User: The target is a bacterial ABM domain-containing protein.

Target sequence: MKESTAGFAVIYRWRLHPGKEAQFIEAWTRISELYLHRHGSLGSRLHRGPEGIWYSYAQWPDRAAREAAFSAGTLDRETGELMRSAIAETLPEIVLEPVVDLMVPTRQTKTES

Starting antibody Fv: VH: QVQLQESGPGLVKPSETLSLTCTVSGFSDDYQEWHWVRQAPGKGLEWLGVIDHNGTATYNTPFTSRLTISVDTSKNQFSLKLSSVTAADTAVYYCARASARSLDHWGQGTLVTVSS VL: EIVLTQSPDFQSVTPKEKVTITCRASQSVLQLLHWYQQKPDQSPKLLIKHITHLDSGIPSRFSGSGSGTDFTLTINSLEAEDAATYYCQQSQSRIWTFGQGTKLEIK

Predicted structure:
């Protein structure tokens, strides 16, 4: 089965070291690409939130898929180090159980008439 | 370290198919996206499309009927075919790699001239 | 399609001057705006990624700023080797686009 329903969602939260935002964004983007295309992620979005906290919303088929992806290891180690060095504080993740999903696909501009 | 090299005929006749190959060396085994970009003489850069190592391709809208991008991961090569060419397709063709959504490595480019 | 419009198309500049080039997107590109430099008869070279992040080896006289739809590339104290055409590029949408380019020449 090639299309998967997101049965598991997580919000990750961080405070960044001042001046490390660009480094974090690039590293986060690369790591998230690897999860998406190599490790079964169903997508993610990075956000600036209030009070200087950064949020990443991420979707997975289920908890087991997320755990398998994280335990597989061997993502880009150098990029992972860059991401971690930009982080001043990792806040507890918020686990979410999807109930209804009406999200518009991330592809922009596609209006079916 | 990562190196890309375009190859293919420099001259193509109108109405025929332009065919190019990009050979990639120096890659790690990470996920990669491979792009084609062209530049007509004296003009700006025009994005043509992308393919990933799963074989999923996306094409710029004007090219969806004429352009095919394919990948052979066993040879570290990806290719471009553009059918039904006209003089307007005369350009330098670049292959490029994207990481974290930017084009961080480019080939040297190859000029393709469409002429009788 | 997200259209990127650069300004100016062309600028004749004197060494040591501060130069700014703007890029305006027809809709938000979030953080996914990048700048490339292309010297005559060369391939484009990535300068700045994600609005503000200098690529490895790029001199610190280059900087980027902006957000959403309005972006600026700044060259602080221009050097003769900076004579080139500069392109912005967005990767927010499935279809990537470049600005039309800004050519800088040394006066």
């Amino acid at each position: 089965m090639k299309e998967s329903t997101a049965g598991f969602a997580v919000i990750y939260r961080w405070r960044l070291h001042p001046g490390k935002e660009a480094q974090f964004i690039e590293a986060w983007t690369r790591i998230s690409e690897l999860y998406l295309h190599r490790h079964g992620s169903l997508g993610s979005r990075l956000h600036r939130g209030p009070e200087g906290i950064w949020y990443s919303y991420a979707q997975w088929p289920d908890r087991a898929a997320r755990e398998a992806a994280f335990s597989a290891g061997t993502l880009d180690r150098e990029t992972g180090e860059l991401m971690r060095s930009a982080i001043a504080e990792t806040l507890p993740e918020i686990v979410l159980e999807p109930v209804v999903d009406l999200m518009v696909p991330t592809r922009q501009t596609k209006t079916e008439s | 370290q990562v190196q890309l090299q375009e190859s293919g005929p420099g001259l193509v006749k109108p109405s025929e198919t332009l065919s190019l190959t990009c050979t990639v060396s120096g890659f790690s085994d990470d996920y990669q996206e491979w792009h084609w970009v062209r530049q007509a003489p004296g003009k700006g850069l025009e994005w043509l499309g992308v393919i990933d190592h799963n074989g999923t391709a996306t094409y710029n809208t004007p090219f969806t009927s004429r352009l095919t991008i394919s990948v052979d991961t066993s040879k570290n090569q990806f290719s471009l075919k553009l059918s039904s060419v006209t003089a307007a397709d005369t350009a330098v063709y670049y292959c490029a790699r994207a990481s974290a959504r930017s084009l961080d490595h480019w080939g040297q480019g190859t000029l393709v001239t469409v002429s009788s | 399609e997200i259209v990127l419009t650069q300004s100016p198309d062309f600028q004749s500049v004197t060494p040591k001057e501060k130069v700014t080039i703007t890029c305006r997107a027809s809709q938000s590109v979030l953080q996914l705006l990048h700048w490339y430099q292309q010297k005559p008869d060369q391939s484009p070279k990535l300068l700045i990624k994600h609005i503000t992040h200098l690529d490895s080896g790029i001199p610190s006289r280059f900087s980027g700023s902006g957000s959403g739809t309005d972006f600026t590339l700044t060259i602080n104290s221009l050097e003769a080797e900076d004579a080139a055409t500069y392109y912005c590029q967005q990767s927010q949408s499935r279809i990537w686009t470049f600005g039309q380019g800004t050519k800088l020449e040394i006066k």

Every structure and binding outcome discussed here comes from computation rather than experiment.

With each chain numbered sequentially, H: and L: marking the antibody's heavy and light chains, and target residues unprefixed, what does L:K49R do?

Reply: It comes out far behind in the prediction, so the starting design remains the template, the best design so far. Framework residue L:Lys49 lies against the target's Glu26 and forms a salt bridge with it. With arginine, the antibody cannot be placed reliably on the target. Since the positive charge is retained, the site may depend on lysine's reach or its compact charged tip.

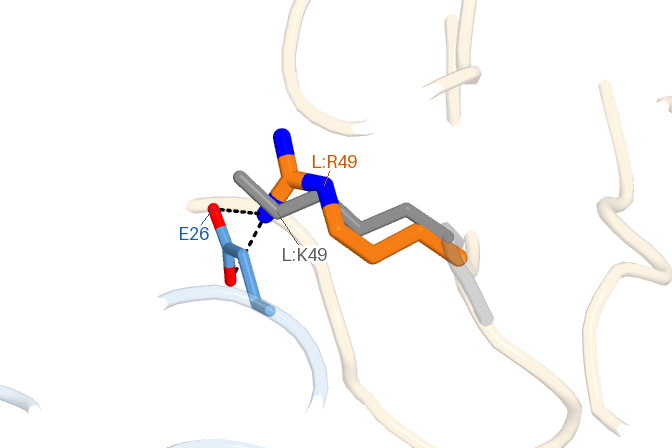
L:K49R beside target Glu26, with the old side chain in gray, the new one in orange and the target in blue. Dashes in these pictures mark polar contacts in a single prediction; the text goes by what most predictions agree on, which may be fewer bonds.

User: How does H:Y31S/H:N54S fare?

Reply: Predicted affinity is much lower, and the template stays. In CDR-H1, H:Tyr31 rests against His37 and Arg38, hydrogen-bonds to His37 and makes a backbone hydrogen bond to Arg30. H:Asn54 in CDR-H2 only grazes His37. The mutant has no dependable binding geometry. Losing the tyrosine is the likelier cause, although this pair cannot separate the two mutations.

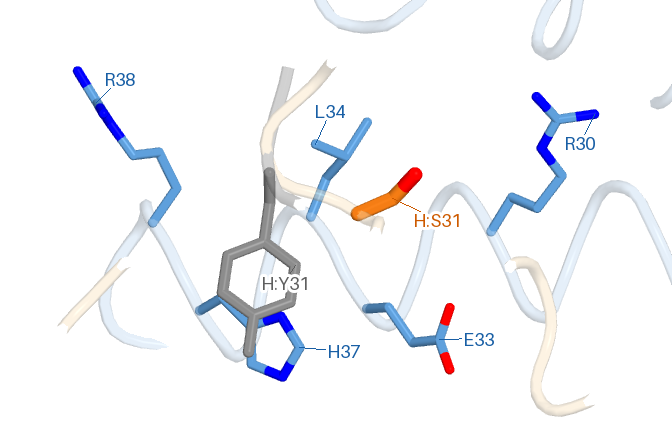
H:Y31S with target Arg30, Glu33, Leu34, His37 and Arg38.

User: What about H:N54Y/L:K49R?

Reply: This mutant falls far behind the template in the prediction. It replaces both the asparagine near His37 and the lysine paired with Glu26, and its placement is too uncertain to show new contacts. L:K49R is very costly alone, so the result says little about tyrosine at H:54.

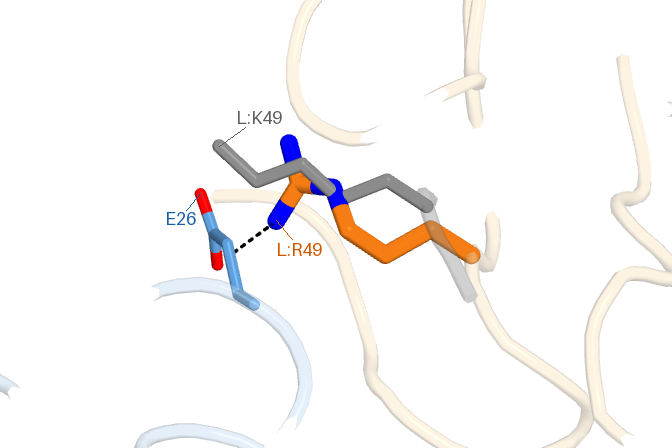
The L:K49R mutation of this pair, next to target Glu26.

User: And H:R101K, in CDR-H3?

Reply: Predicted affinity is about the same, so the template keeps arginine. H:Arg101 leans on the target's Glu33 and makes a backbone hydrogen bond to it. Lysine preserves the bond but gives up the packing, which suggests that this side-chain contact contributes little.

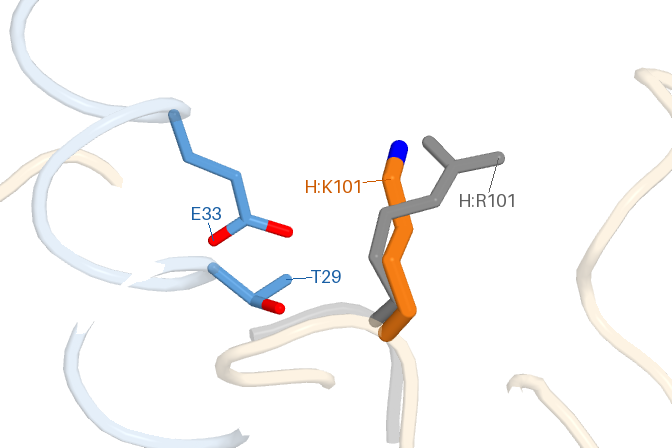
H:R101K with target Thr29 and Glu33.

User: In the same loop, what happens with H:S99G?

Reply: It comes out behind in the prediction and is not kept. H:Ser99 only brushes Arg30 and Glu33, yet the glycine mutant has no well-defined position on the target. Such faint contacts hardly explain the loss. Glycine allows more backbone motion, so it may loosen the loop that holds H:Ala100 and H:Arg101 against the target helix.

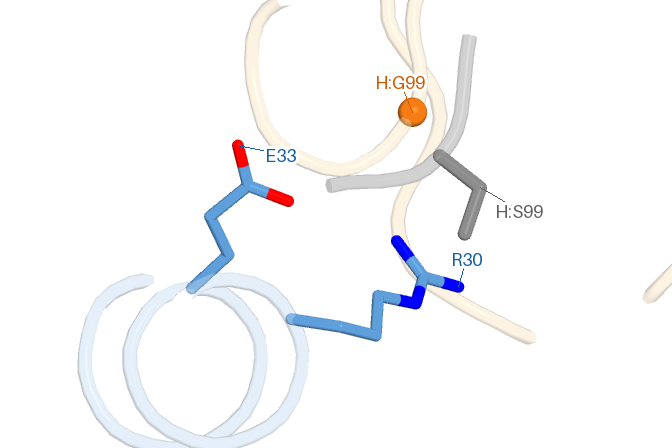
H:S99G near target Arg30 and Glu33.

User: How does L:H53L compare?

Reply: Predicted affinity is higher, and this mutant becomes the template. In CDR-L2, L:His53 contacts Ala22, Gln23 and Glu26, with hydrogen bonds to Glu26 and the backbone of Ala22. Leucine simply nestles against Ala22 and Glu26. Interface hydrogen bonds must repay the cost of stripping water from polar groups, so a nonpolar side chain may be a better bargain beside alanine's methyl group and glutamate's carbon stem.

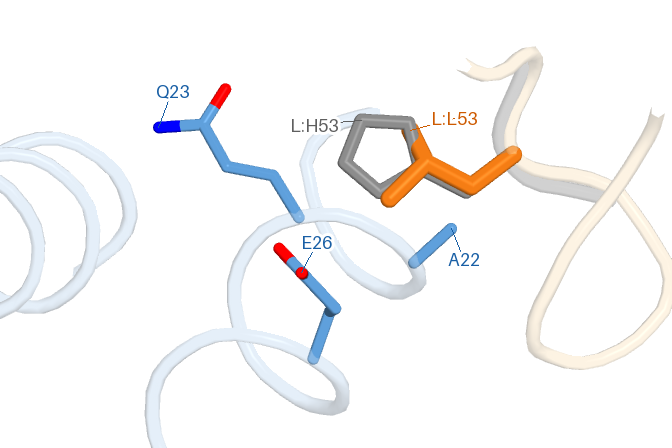
L:H53L with target Ala22, Gln23 and Glu26.

User: On that template, what does H:Y31N do?

Reply: It lands far behind in the prediction, and tyrosine stays. H:Tyr31 engages Arg30, His37 and Arg38, whereas the asparagine mutant yields no trustworthy arrangement of the complex. Asparagine can form hydrogen bonds, but it probably lacks the length and broad ring surface needed to lie against His37 and Arg38.

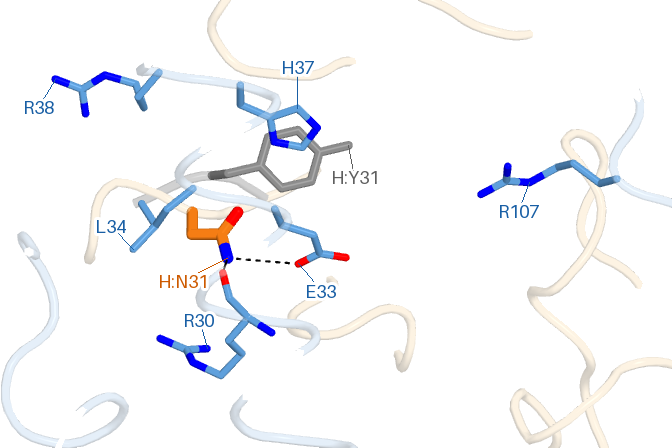
H:Y31N among target Arg30, Glu33, Leu34, His37, Arg38 and Arg107.

User: What is the result for H:D29S/H:Y31V?

Reply: Predicted affinity is far lower, so neither mutation is carried forward. In the starting complex, H:Asp29 makes a backbone hydrogen bond to Arg38, which H:Tyr31 also touches. The mutant's contacts cannot be assigned with confidence. Valine is nonpolar but short and branched, plausibly a poor substitute for the ring, though this pair does not isolate its effect.

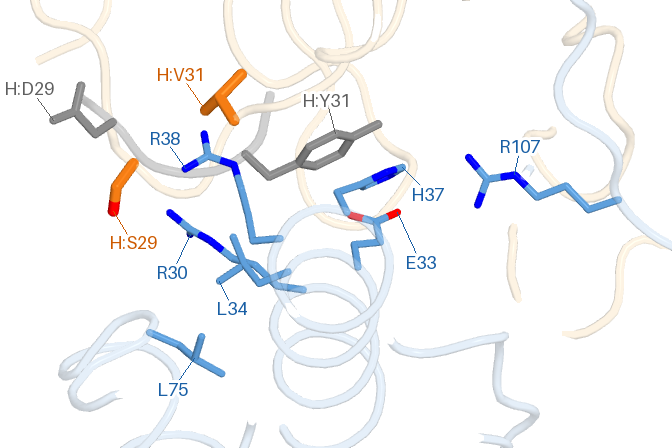
H:D29S/H:Y31V with target Arg30, Glu33, Leu34, His37, Arg38, Leu75 and Arg107.

User: What about H:N54D/H:T56D, in CDR-H2?

Reply: The pair comes out ahead in the prediction, and both mutations join L:H53L in the template. Where H:Asn54 only skims His37, H:Asp54 forms a salt bridge with Arg38. H:Thr56 has marginal contact with Thr109 and Lys110, while H:Asp56 has no consistent partner. A close approach of like charges, between H:Glu33 and the target's own Glu33, also disappears in this model. The salt bridge is the most obvious explanation, but neither mutation is assessed alone.

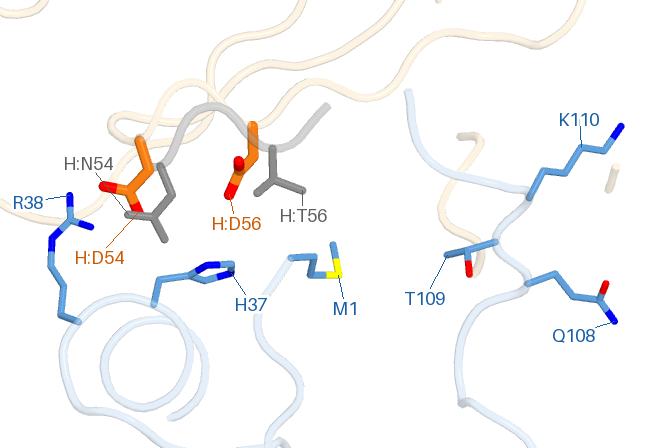
H:N54D/H:T56D with target Met1, His37, Arg38, Gln108, Thr109 and Lys110.

User: How does L:R94L fare?

Reply: It comes out level in the prediction, leaving the template as it is. L:Arg94 in CDR-L3 lies against Arg107 in a target loop, and leucine contacts neighboring Gln108 instead. One contact appears to substitute for the other, with no evident need for the positive charge.

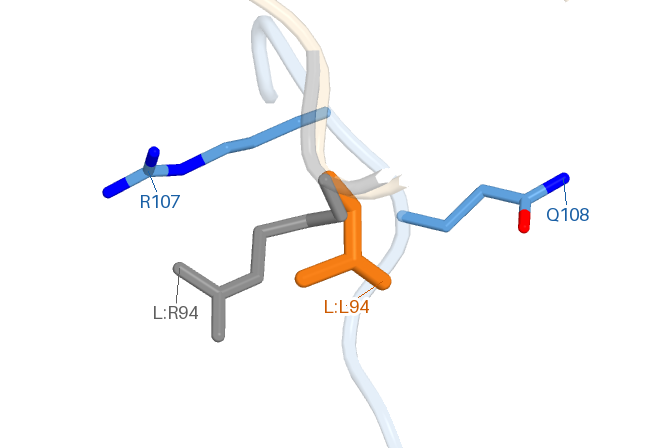
L:R94L beside target Arg107 and Gln108.

User: What happens with H:S99F?

Reply: Predicted affinity is higher, so H:Phe99 enters the template. Serine scarcely reaches Arg30 and Glu33, while phenylalanine settles against Glu26 and Arg30, one helical turn apart. Its ring probably fills space along the carbon portions of these charged side chains, which fits with glycine doing worse than serine. Elsewhere, L:Gln31 gains a hydrogen bond to Arg48 that may also contribute.

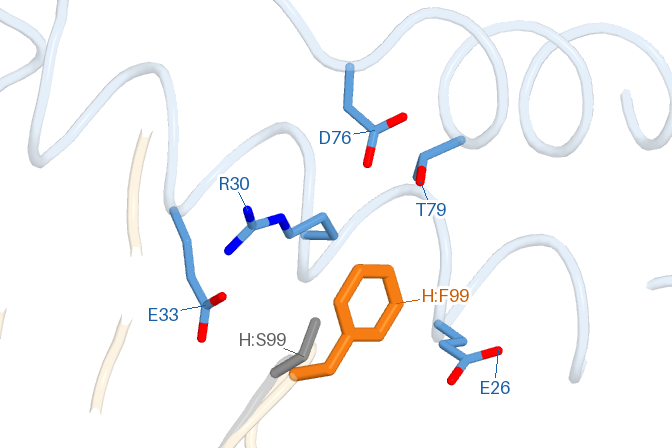
H:S99F with target Glu26, Arg30, Glu33, Asp76 and Thr79.

User: And H:Y31S by itself on this template?

Reply: The prediction puts it far behind, and it is dropped. Serine loses tyrosine's hydrogen bonds and packing, keeping only glancing contact with Arg30 and Arg38. The salt bridge from H:Asp54 to Arg38 and the contact of L:His50 with Ile25 vanish too. H:Arg101 gains a salt bridge with the target's Glu33 and contact with Thr29, and L:Arg94 reaches Gln108, but these do not compensate. Such widespread changes suggest that the tyrosine helps seat the whole antibody.

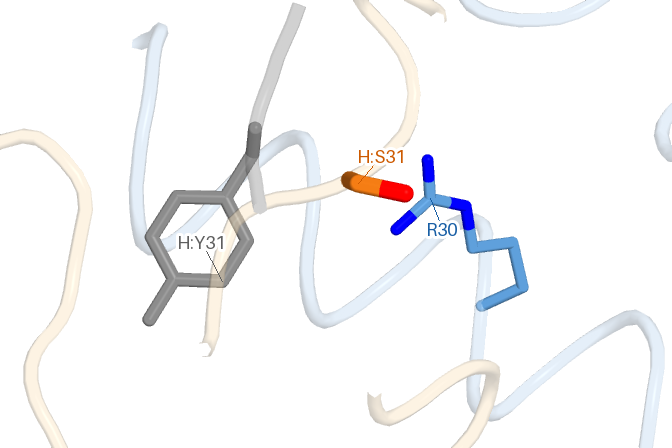
H:Y31S near target Arg30, with the previous binder superimposed on the new pose.

User: What does L:K49Y do?

Reply: Predicted affinity is much lower, so lysine stays. Tyrosine still lies against Glu26, but a neutral hydrogen bond replaces the salt bridge. L:Gln31 also loses its bond to Arg48, and L:His50 its contact with Ile25. Together with the arginine result, this suggests that the position needs both a positive charge and lysine's slender shape.

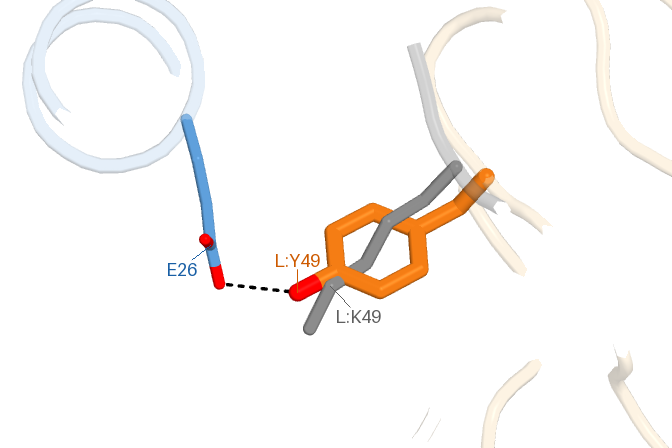
L:K49Y beside target Glu26.

User: How does L:R94L compare now that H:Phe99 is present?

Reply: Again, predicted affinity is essentially unchanged, and the template keeps arginine. Here L:Arg94 contacts Arg107 and Thr109, while leucine contacts Gln108 and Thr109. The same outcome on two templates suggests that this target loop accommodates either side chain.

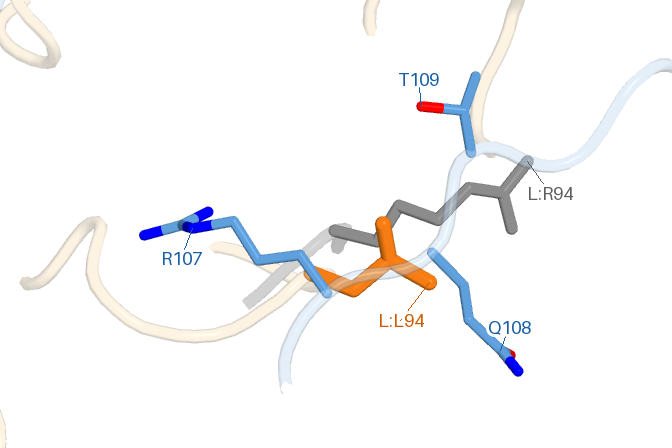
L:R94L with target Arg107, Gln108 and Thr109.

User: What about L:L53Y?

Reply: It comes out neither ahead nor behind in the prediction, so leucine remains. Tyrosine keeps leucine's contacts with Ala22 and Glu26 and extends to Gln23, with no net benefit. There is evidently room for a ring, so histidine's disadvantage may come from its polarity, since leucine and tyrosine both offer more nonpolar surface.

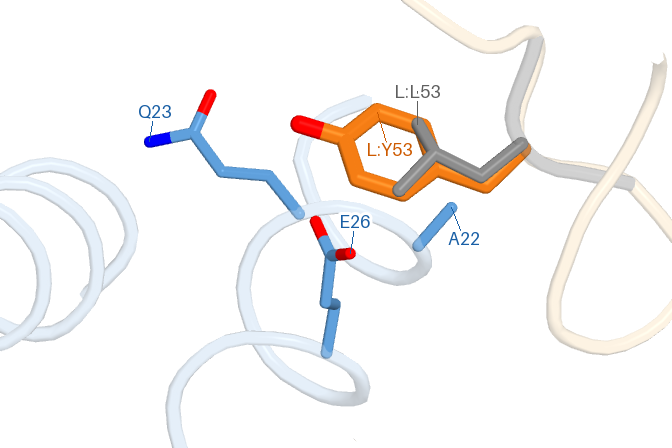
L:L53Y with target Ala22, Gln23 and Glu26.

User: What happens with H:D29S alone?

Reply: Predicted affinity holds about steady, and the template is unchanged. H:Asp29 has no persistent target contact in this template. Serine adds a hydrogen bond to Arg30, which may do little more than replace one with water. This tolerance points toward H:Y31V as the damaging half of the earlier pair, although the templates differ.

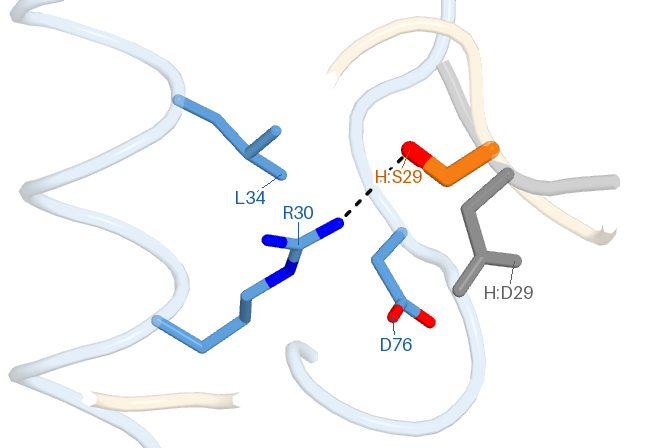
H:D29S with target Arg30, Leu34 and Asp76.

User: How does H:T58R fare?

Reply: It runs about even with the template in the prediction and is not adopted. H:Thr58 in CDR-H2 only just reaches Arg107, and arginine brings a like charge close to that residue. Repulsion might be expected, and the contacts do not explain why no penalty appears.

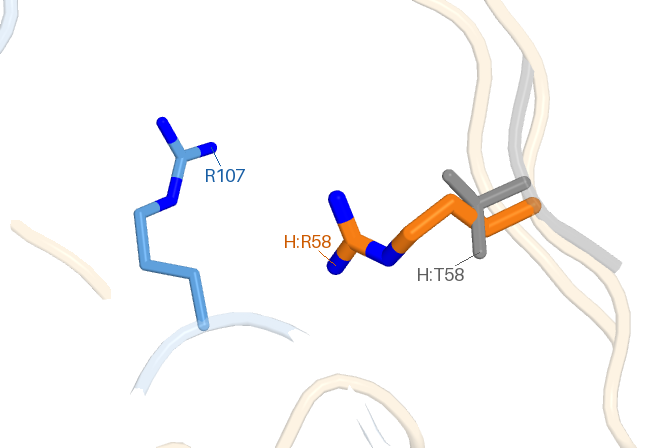
H:T58R beside target Arg107.

User: Which design ranks highest overall?

Reply: The template carrying H:N54D/H:T56D/H:S99F/L:H53L does. Its predicted affinity is far higher than the starting design's, and its interface is modelled with confidence.

Its sequence: VH: QVQLQESGPGLVKPSETLSLTCTVSGFSDDYQEWHWVRQAPGKGLEWLGVIDHDGDATYNTPFTSRLTISVDTSKNQFSLKLSSVTAADTAVYYCARAFARSLDHWGQGTLVTVSS VL: EIVLTQSPDFQSVTPKEKVTITCRASQSVLQLLHWYQQKPDQSPKLLIKHITLLDSGIPSRFSGSGSGTDFTLTINSLEAEDAATYYCQQSQSRIWTFGQGTKLEIK

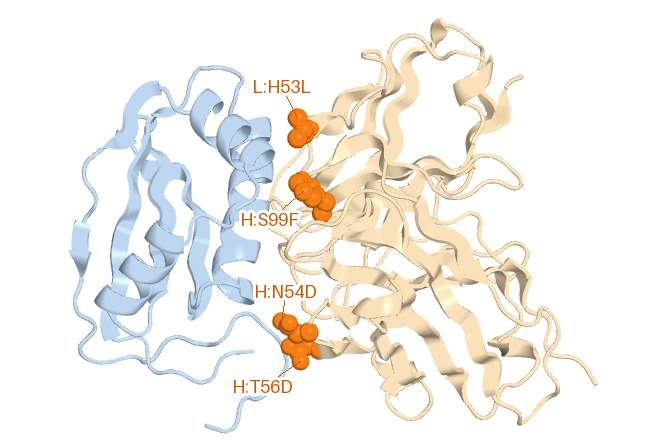
The whole final complex, with the target in pale blue, the binder in pale orange and side chains that differ from the start as orange spheres.

User: What does this target want from a binder?

Reply: The predictions favor a binder that covers the helical surface from Ala22 to Arg38, anchored near each end. L:49 calls for lysine, paired with Glu26. H:31 calls for tyrosine, whose ring lies against His37 and Arg38, supported by hydrogen bonds to His37 and Arg30.

Although this surface is rich in charges, the predictions also favor nonpolar bulk along it: phenylalanine at H:99 against Glu26 and Arg30, and leucine or tyrosine at L:53 against Ala22 and Glu26. Aspartate at H:54, bridging to Arg38, is favored in combination with aspartate at H:56. H:Ala100, H:His53, L:Gln31 and L:His50 also line the modelled interface, but no mutant probes their preferences.

The substitutions examined at H:29, H:58, H:101 and L:94 leave predicted affinity about the same, even where they add a hydrogen bond. The changes to avoid, according to the predictions, are a smaller side chain at H:31, glycine at H:99, and arginine or tyrosine in place of L:Lys49.